# Shaping a minibinder for a lipocalin-like surface

A surface built mostly from β-strands poses a mixed chemical problem. Oily side chains lie beside charged ones and exposed backbone, so a binder has to cover the nonpolar parts while leaving polar groups with either water or a new partner. The target here, a lipocalin-like domain-containing protein from Bacteroidota, presented such a site.

Target sequence: MKLKVFFSCLVLVFLSFKSWSQESFPASWEGNYKGDLEIYGVDSIAMRVTMILNIKKKSDSIFKWKITYNFKGKVDVRDYILKLIDAKNGHYTIDEKNTIVIDSYFRANILTSFFEVQDSFIVSTYSRKGNSIIFEIISANGKKRTSSGNKLFEGETIPKVNSYLVNGRQKAVLIKQ

The starting binder had 69 residues and three helices: MEKLVKEAIEIAEEVMIEFVWPEYGVEMYNKFAKIYEKLKKGEFTEEDYEELKEIKEDLEEKKKKYKKR

A model of the two together, with the target as the first chain:
Amino acid sequence: MKLKVFFSCLVLVFLSFKSWSQESFPASWEGNYKGDLEIYGVDSIAMRVTMILNIKKKSDSIFKWKITYNFKGKVDVRDYILKLIDAKNGHYTIDEKNTIVIDSYFRANILTSFFEVQDSFIVSTYSRKGNSIIFEIISANGKKRTSSGNKLFEGETIPKVNSYLVNGRQKAVLIKQ
Amino acid sequence: MEKLVKEAIEIAEEVMIEFVWPEYGVEMYNKFAKIYEKLKKGEFTEEDYEELKEIKEDLEEKKKKYKKR
């Protein structure tokens, strides 16, 4: 093989490897995303609040995770930090910068937090879908539960199961700007 | 009645943004949402205004009791 042909093939292979490189979460999610947060009631009445999510790399392990809500000029800003804890296990934290630090887990292109504050159990998810991030909240009342099981059934012990009142749901489709 | 409605709109807008905090629960949100729909439809009453003020007071009490995040 001529030296010129060998060098050209090497350059083409090198350029091909560069085009195959993919950023991983959280870097691949950097950007500014906007949509309407829908807050649901029992009768399917939804109130809408503008929601903006800004994700910006600060270092290899630290990302700005800023949330802004706006309703007719009333503004609520949450200037959070996403911190990498253990990439192999998809483990992150959201630091609310007020002493609250929430564990978050990245699996299947979804960042999920499950936490308790006061009497509320809260699940928060961010799901990447195309050019969008879908944000969802489910909340439950930790003091409103029913129990079942914990009995013999056909000769077998059935474990105890607690069930909780789901009392809140929110959703936003945040489109990259 | 027109003055009452104008005052109610100002209160409702201040209350609405607080429901981005999911821990306030669906019961208070449902009461507020029904009043806000009446306000938008022009079906708002003095009883609705009193209830709206109660909702605002309850939210303000919760804010004093819990640190806002």
């Amino acid at each position: 093989m001529k030296l010129k042909v060998f060098f050209s093939c090497l350059v083409l292979v090198f350029l091909s490897f560069k085009s195959w490189s993919q950023e991983s979460f959280p870097a691949s999610w950097e950007g500014n995303y906007k949509g309407d947060l829908e807050i649901y009631g029992v009768d399917s009445i939804a109130m809408r609040v503008t929601m903006i999510l800004n994700i910006k790399k600060k270092s290899d392990s630290i990302f700005k995770w800023k949330i802004t809500y706006n309703f007719k000029g009333k503004v609520d800003v949450r200037d959070y930090i996403l911190k990498l804890i253990d990439a192999k296990n998809g483990h992150y934290t959201i630091d609310e910068k007020n002493t609250i630090v929430i564990d978050s887990y990245f699996r299947a292109n979804i960042l999920t937090s499950f936490f308790e504050v006061q009497d509320s159990f809260i699940v928060s998810t961010y799901s990447r879908k195309g050019n969008s991030i879908i944000f969802e909240i489910i909340s439950a009342n930790g003091k409103k539960r029913t129990s079942s099981g914990n009995k013999l059934f056909e000769g077998e012990t059935i474990p105890k199961v607690n069930s909780y009142l789901v009392n809140g749901r929110q959703k936003a489709v945040l489109i990259k700007q | 009645m027109e003055k009452l409605v104008k005052e109610a709109i100002e209160i409702a807008e201040e209350v609405m943004i607080e429901f981005v905090w999911p821990e306030y629960g669906v019961e208070m949100y449902n009461k507020f949402a029904k009043i806000y729909e009446k306000l938008k439809k022009g079906e708002f009453t003095e009883e609705d205004y009193e209830e709206l003020k109660e909702i605002k007071e309850d939210l303000e009490e919760k804010k004093k009791k819990y640190k806002k995040r």

All structures were generated computationally, and the effects on binding were predicted from those interfaces rather than measured. A script chose the edits, and each trial applied them to the running best, initially the starting binder.

## Trial 1: I17S and F32I

With I17S and F32I, predicted binding was far weaker. Binder Ile17, in helix 1, had rested against target Tyr69, Asn70 and Lys74, while binder Phe32, in helix 2, had touched target Met47. The variant could not be placed reliably, so its contacts were unknown. Both edits reduced nonpolar surface, a plausible cost, but their effects could not be separated. Neither was kept.

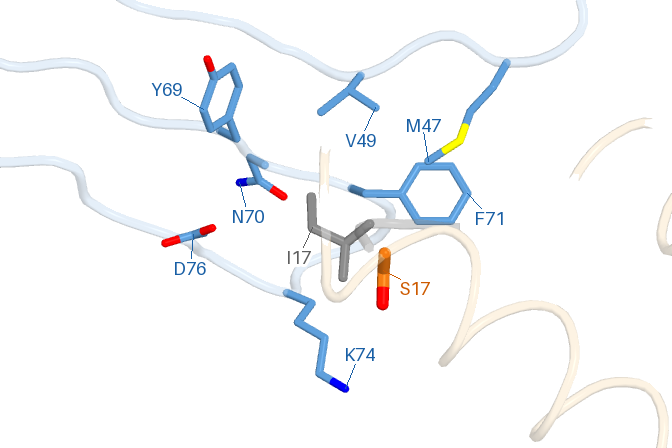
The I17S edit, with the old side chain in gray, the new one in orange, and target residues including Tyr69, Asn70 and Lys74 in blue. The close-ups each come from a single predicted structure, whose polar contacts are dashed; the discussion ignores those that don't recur across predictions.

## Trial 2: W21N

W21N left the modelled interaction about the same. Binder Trp21, in the loop after helix 1, had hydrogen-bonded to target Asp76 and lain against target Arg78. Asparagine hydrogen-bonded to that arginine instead, which may have compensated for the loss of the large ring and its contacts. The starting design remained the running best.

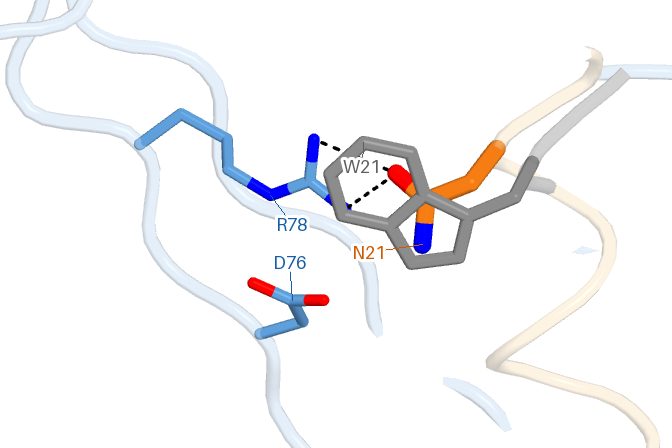
The W21N edit beside target Asp76 and Arg78.

## Trial 3: N30T and Y36F

Together, N30T and Y36F made little difference to predicted binding and were not retained. Both lay in helix 2. Binder Thr30 preserved the hydrogen bond to the backbone of target Val42, though not asparagine's packing against target Gly41 and Val42. Binder Phe36 covered target Met47 and Phe71 as tyrosine had, suggesting that the hydroxyl added little.

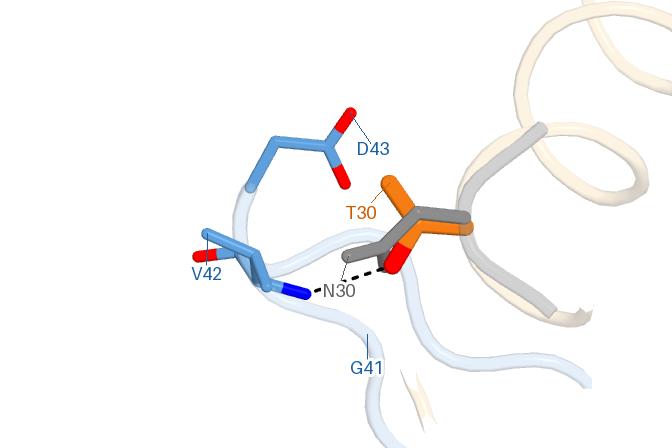
The N30T edit near target Gly41, Val42 and Asp43.

## Trial 4: I17T and E23N

The variant carrying I17T and E23N greatly underperformed in silico and was dropped. Binder Ile17 had met target Tyr69, Asn70 and Lys74, and Glu23, in the binder's loop, had touched target Val117. No dependable bound arrangement emerged afterward. As in trial 1, a smaller, polar residue at position 17 may have spoiled the packing, but again a companion edit clouded the cause.

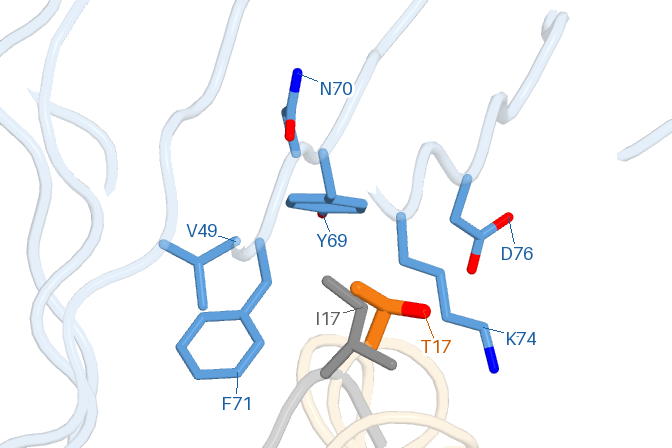
The I17T edit among target Tyr69, Asn70, Phe71 and Lys74.

## Trial 5: F19A

F19A was predicted to bind worse. Binder Phe19, in helix 1, had made a backbone hydrogen bond to target Gln170, whereas alanine only grazed target Ile39, Met47 and Gln170. Hydrogen bonds also disappeared between binder Val26 and target Asn167, and between binder Tyr29 and target Ile39. Since alanine has the same backbone, the ring may have helped position this part of the binder. Phe19 stayed.

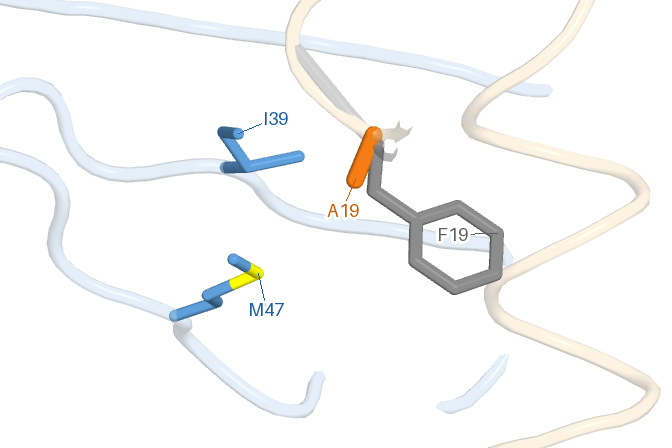
The F19A edit beside target Ile39 and Met47.

## Trial 6: V20L

After V20L, the modelled interaction became much weaker. Binder Val20, at the end of helix 1, had nestled against target Leu37, Val49 and Tyr69, with a backbone hydrogen bond to target Gln170. The leucine variant had no trustworthy placement. Leucine is also hydrophobic but reaches farther and branches differently, so this single edit suggested a tight limit on size or shape. It was discarded.

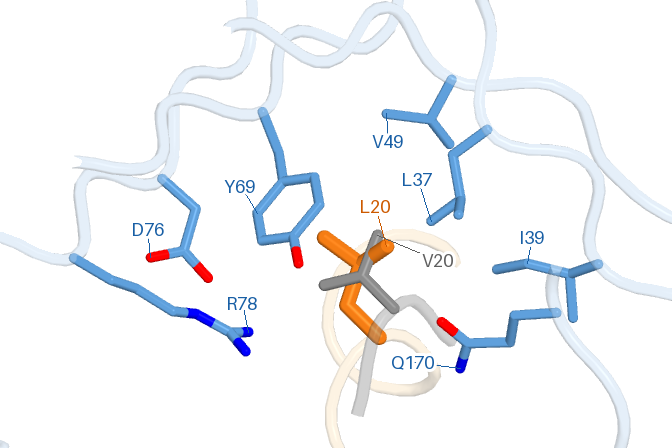
The V20L edit among target Leu37, Val49, Tyr69 and Gln170.

## Trial 7: E23D and A33E

Combining E23D and A33E made predicted binding far weaker, and neither was adopted. Binder Glu23 had contacted target Val117, while binder Ala33, in helix 2, had just brushed target Ile45. The new complex was too uncertain to interpret. Shortening the loop side chain, putting a larger, charged group beside an oily target residue, or both could have been responsible.

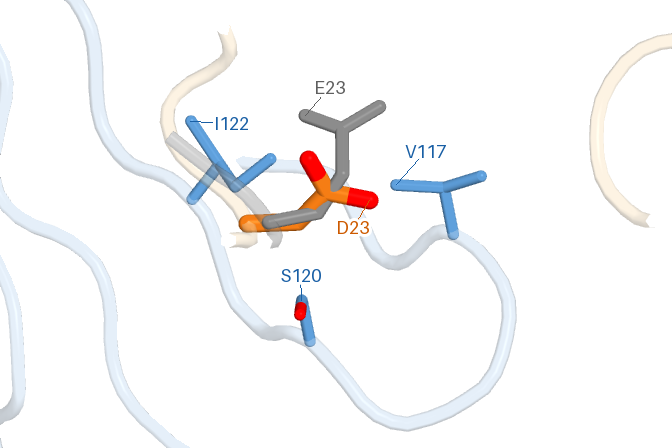
The E23D edit near target Val117, Ser120 and Ile122.

## Trial 8: W21D and E37Y

With W21D and E37Y, the design performed about as well in silico as the running best, which stayed in place. Binder Asp21 replaced tryptophan's contacts to target Asp76 and Arg78 with a salt bridge to the arginine. In helix 2, binder Tyr37 leaned on target Ile45, which glutamate had scarcely reached. Binder Arg69 also came near the like-charged target Arg78, so gains and costs may have cancelled.

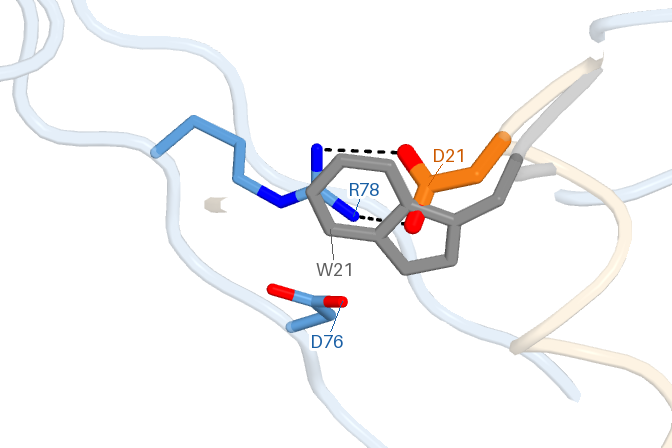
The W21D edit beside target Asp76 and Arg78.

## Trial 9: F19R and F32V

The pair F19R and F32V was predicted to bind far worse and was set aside. Binder Phe19 had formed a backbone hydrogen bond to target Gln170, and binder Phe32 had lain against target Met47. Their replacements' contacts could not be established. Exchanging aromatic rings for a charge and a small branched group may have disturbed the interface or the binder's own fold.

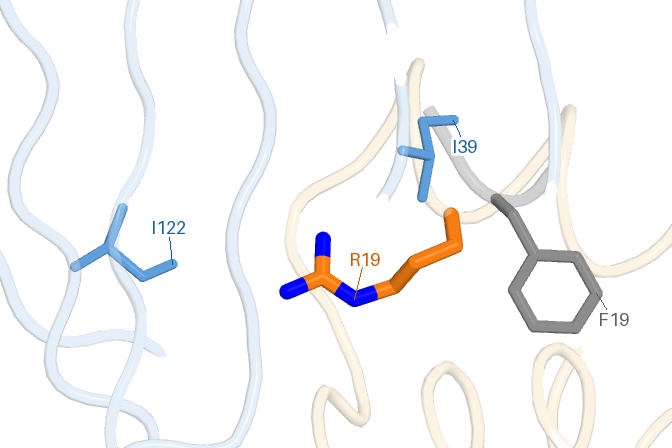
The F19R edit near target Ile39 and Ile122.

## Trial 10: Y29A

Y29A left predicted binding essentially unchanged. Binder Tyr29, in helix 2, had covered target Ile39, Tyr40, Gly41 and Met47 and hydrogen-bonded to the target backbone. Alanine made only glancing contact, but binder Phe19 now met target Met47, and binder Ala33 met target Ala46. Such repacking may explain how a well-connected residue could be dispensable. The running best retained Tyr29.

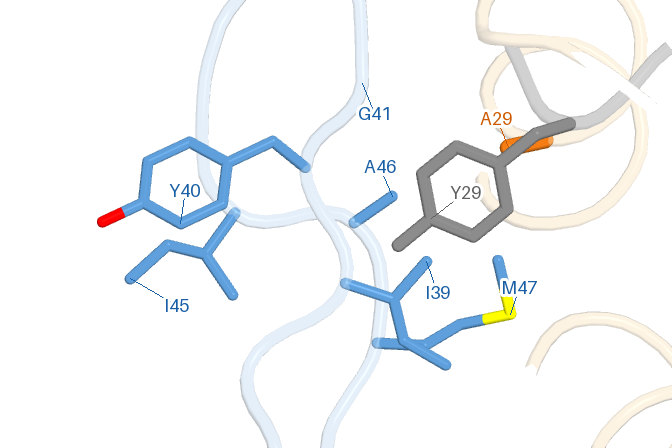
The Y29A edit among target Ile39, Tyr40, Gly41 and Met47.

## Trial 11: M16L and V20K

Introducing M16L and V20K weakened the modelled interaction sharply. In helix 1, binder Met16 had touched target Met47 and Phe71, and binder Val20 had sat against target Leu37, Val49 and Tyr69. No convincing binding geometry remained. A long, charged lysine would plausibly fit poorly where even leucine had been unfavorable, although M16L could have contributed. Both were rejected.

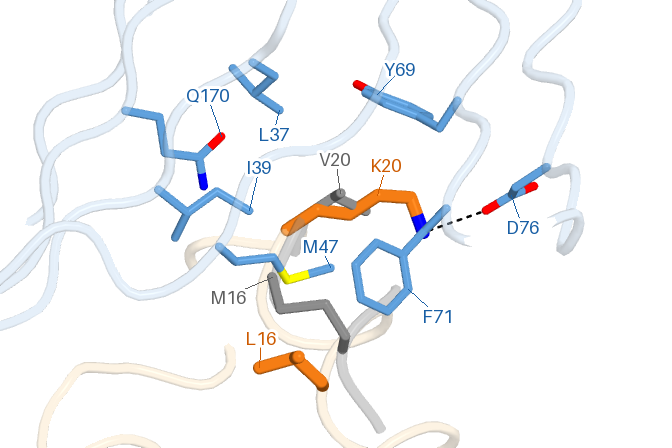
The V20K and M16L edits with target Leu37, Met47, Tyr69 and Phe71.

## Trial 12: W21F

W21F underperformed in silico and was not kept. Binder Phe21 still lay against target Arg78 but lacked tryptophan's ring NH and lost the hydrogen bond to target Asp76. The tolerated asparagine and aspartate had each made a polar contact with that arginine. Taken together, the variants suggested that engaging this charged patch through a polar group mattered more than having a ring.

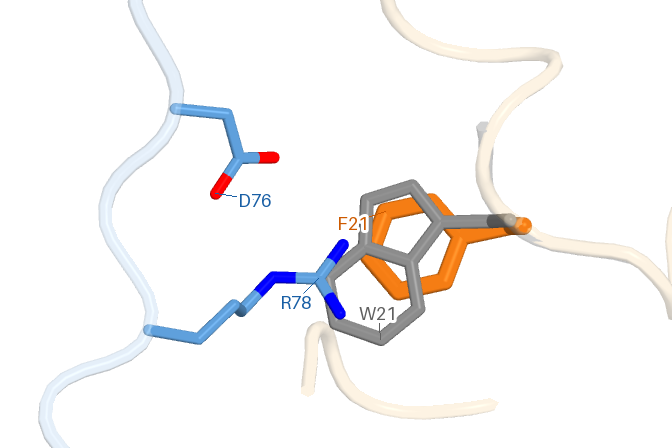
The W21F edit beside target Asp76 and Arg78.

## Trial 13: N30D

With N30D, predicted binding was stronger, and the variant became the running best. Like asparagine, binder Asp30 touched target Gly41 and hydrogen-bonded to the backbone of target Val42, though it no longer packed against that valine. Binder Phe19 and Ala33 gained packing on target Met47 and Ala46, respectively, while hydrogen bonds to target Gln170 and Ile39 were lost. A carboxylate can be a good partner for a backbone NH, but these mixed changes did not clearly explain the gain.

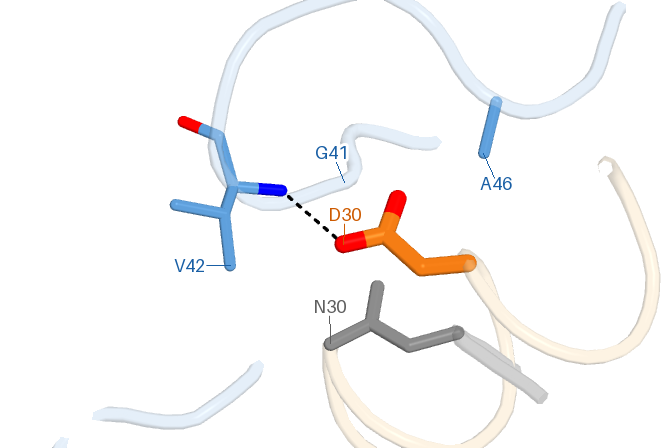
The N30D edit near target Gly41, Val42 and Ala46.

## Trial 14: E13D and I17Y

Adding E13D and I17Y gave a design predicted to bind much worse, so neither was carried forward. In helix 1, binder Glu13 had lain along target Phe71, Lys72 and Lys74, and binder Ile17 against target Tyr69, Asn70 and Lys74. The variant's position on the target was unresolved. Tyrosine may have been too bulky, though position 17 had again changed alongside another residue.

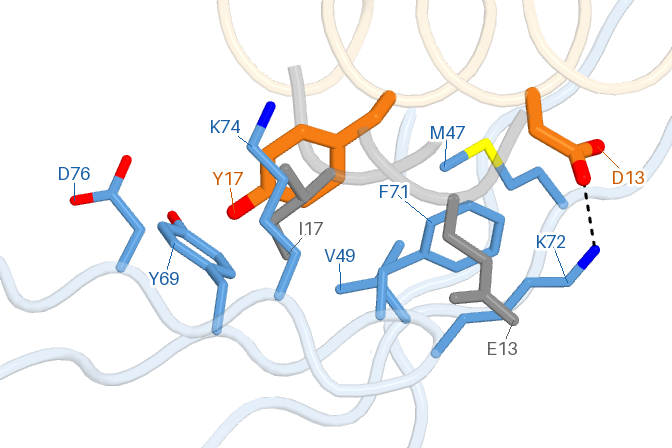
The I17Y and E13D edits with target Tyr69, Phe71, Lys72 and Lys74.

## Trial 15: E13D and D30L

The modelled interaction got weaker with E13D and D30L. Binder Asp13 lost glutamate's contact with target Lys74 but formed a salt bridge with target Lys72. Binder Leu30 only skimmed target Gly41 and lost the hydrogen bond to target Val42, and binder Val26 stopped packing against that target loop. Asparagine, threonine and aspartate had all made this bond, so its loss was a plausible but unproven cause. The running best was unchanged.

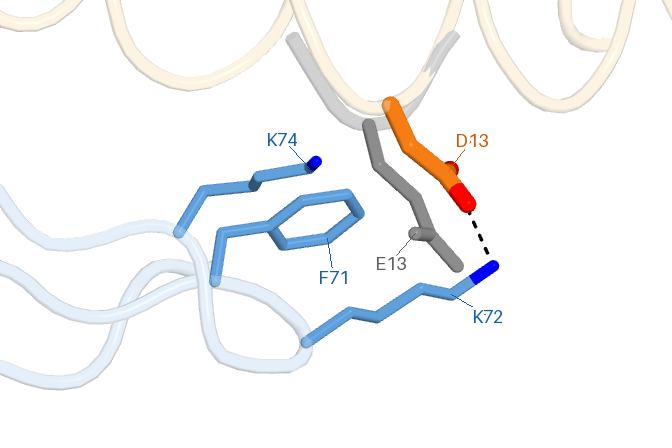
The E13D edit beside target Phe71, Lys72 and Lys74.

## Trial 16: V20T and K68R

The design with V20T and K68R outperformed the running best in silico and replaced it. Binder Thr20, close to valine in shape, preserved the contacts with target Leu37, Val49, Tyr69 and Gln170 and added a hydrogen bond to target Arg78. Near the binder's C-terminus, Lys68 had lacked a consistent partner, whereas arginine formed a salt bridge with target Glu96 and touched target Ile100 and Val117. Either edit, or both, could have supplied the gain.

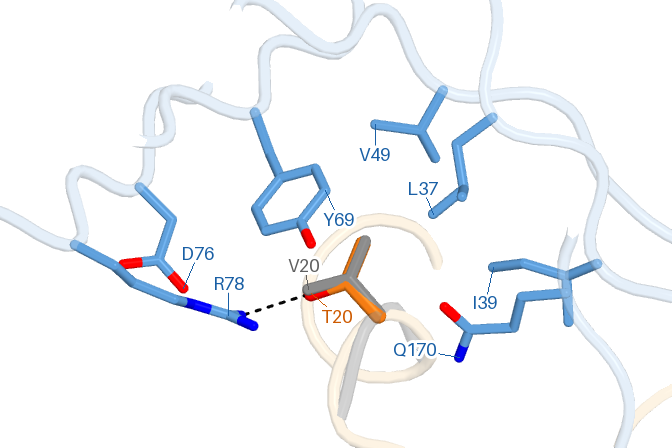
The V20T edit among target Leu37, Val49, Tyr69, Arg78 and Gln170.

## Trial 17: E23F and K40E

E23F and K40E strengthened the modelled interaction, and both were carried forward. Binder Glu23 had by now only brushed target Val117 and Ser120, but phenylalanine settled against target Val117 and Ile122, suitable partners for a nonpolar ring. In helix 3, binder Lys65 gained a salt bridge with target Asp119, and binder Tyr66 a hydrogen bond to target Ser120. Binder position 40, in helix 2, had no stable target contact before or after. The contacts pointed toward Phe23, but an indirect effect of the charge reversal remained possible.

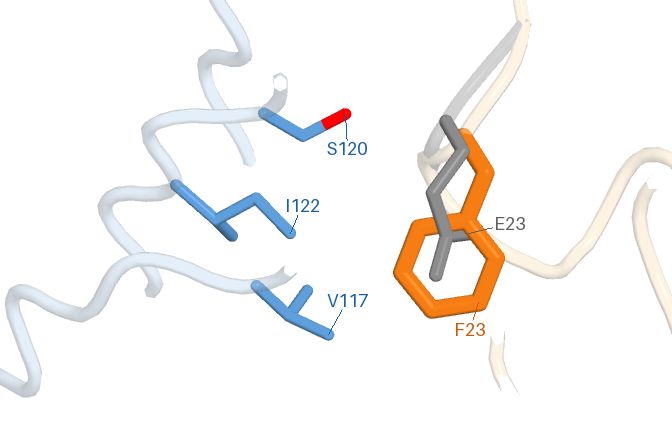
The E23F edit near target Val117, Ser120 and Ile122.

## Trial 18: E10M and E40L

After E10M and E40L, predicted binding was much weaker, and both were discarded. Binder Glu10, in helix 1, had formed a salt bridge with target Lys74, which the uncharged methionine hardly touched. Binder position 40 still had no regular target partner. The contacts of binder Phe23, Lys65 and Tyr66 with target Val117, Asp119 and Ser120, respectively, also disappeared. Losing the charge pair may have shifted the binder, although E40L could not be excluded.

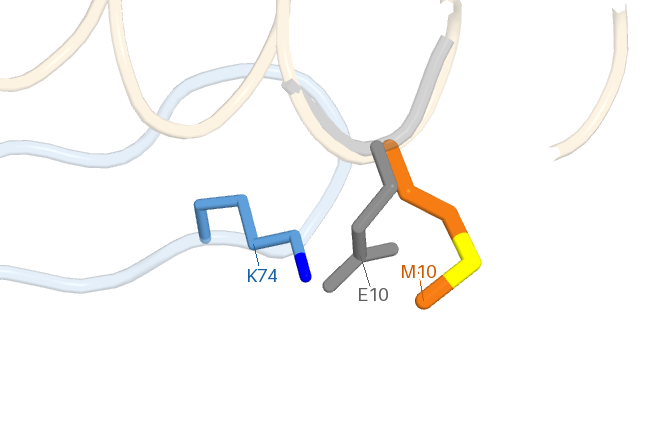
The E10M edit beside target Lys74.

## The resulting design

The overall best was the design from trial 17, carrying V20T, E23F, N30D, K40E and K68R. It was predicted to bind far better than the start, and its interface was modelled with confidence.

Final sequence: MEKLVKEAIEIAEEVMIEFTWPFYGVEMYDKFAKIYEKLEKGEFTEEDYEELKEIKEDLEEKKKKYKRR

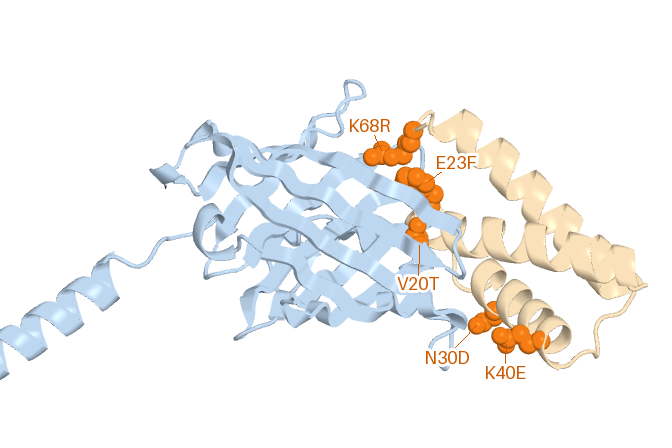
The final complex, with the target in pale blue, the binder in pale orange and the side chains that differ from the start as orange spheres.

## What the predictions favored

The predictions favored close nonpolar packing from helix 1, with binder Met16, Ile17 and position 20 covering the region around target Val49, Tyr69 and Phe71. Position 20 suited a compact, β-branched valine or threonine. Phenylalanine was preferred to alanine at binder position 19, and the best design placed another at position 23, against target Val117 and Ile122.

Around this core, matched polar groups were favored. Aspartate did best at binder position 30, facing the backbone of target Val42. Binder position 21 accepted tryptophan, asparagine or aspartate, all capable of hydrogen bonding, although tryptophan retained only its packing in the final complex. Binder Glu10, Lys65 and Arg68 paired with target Lys74, Asp119 and Glu96, respectively. The binder's Tyr29 ring and Tyr36 hydroxyl appeared less important.

The clearest changes to avoid were leucine at binder position 20, alanine at 19 and phenylalanine at 21. Paired edits also argued, less directly, against replacing Ile17 or Phe32, removing the Glu10 charge, or placing lysine at 20, leucine at 30 or glutamate at 33.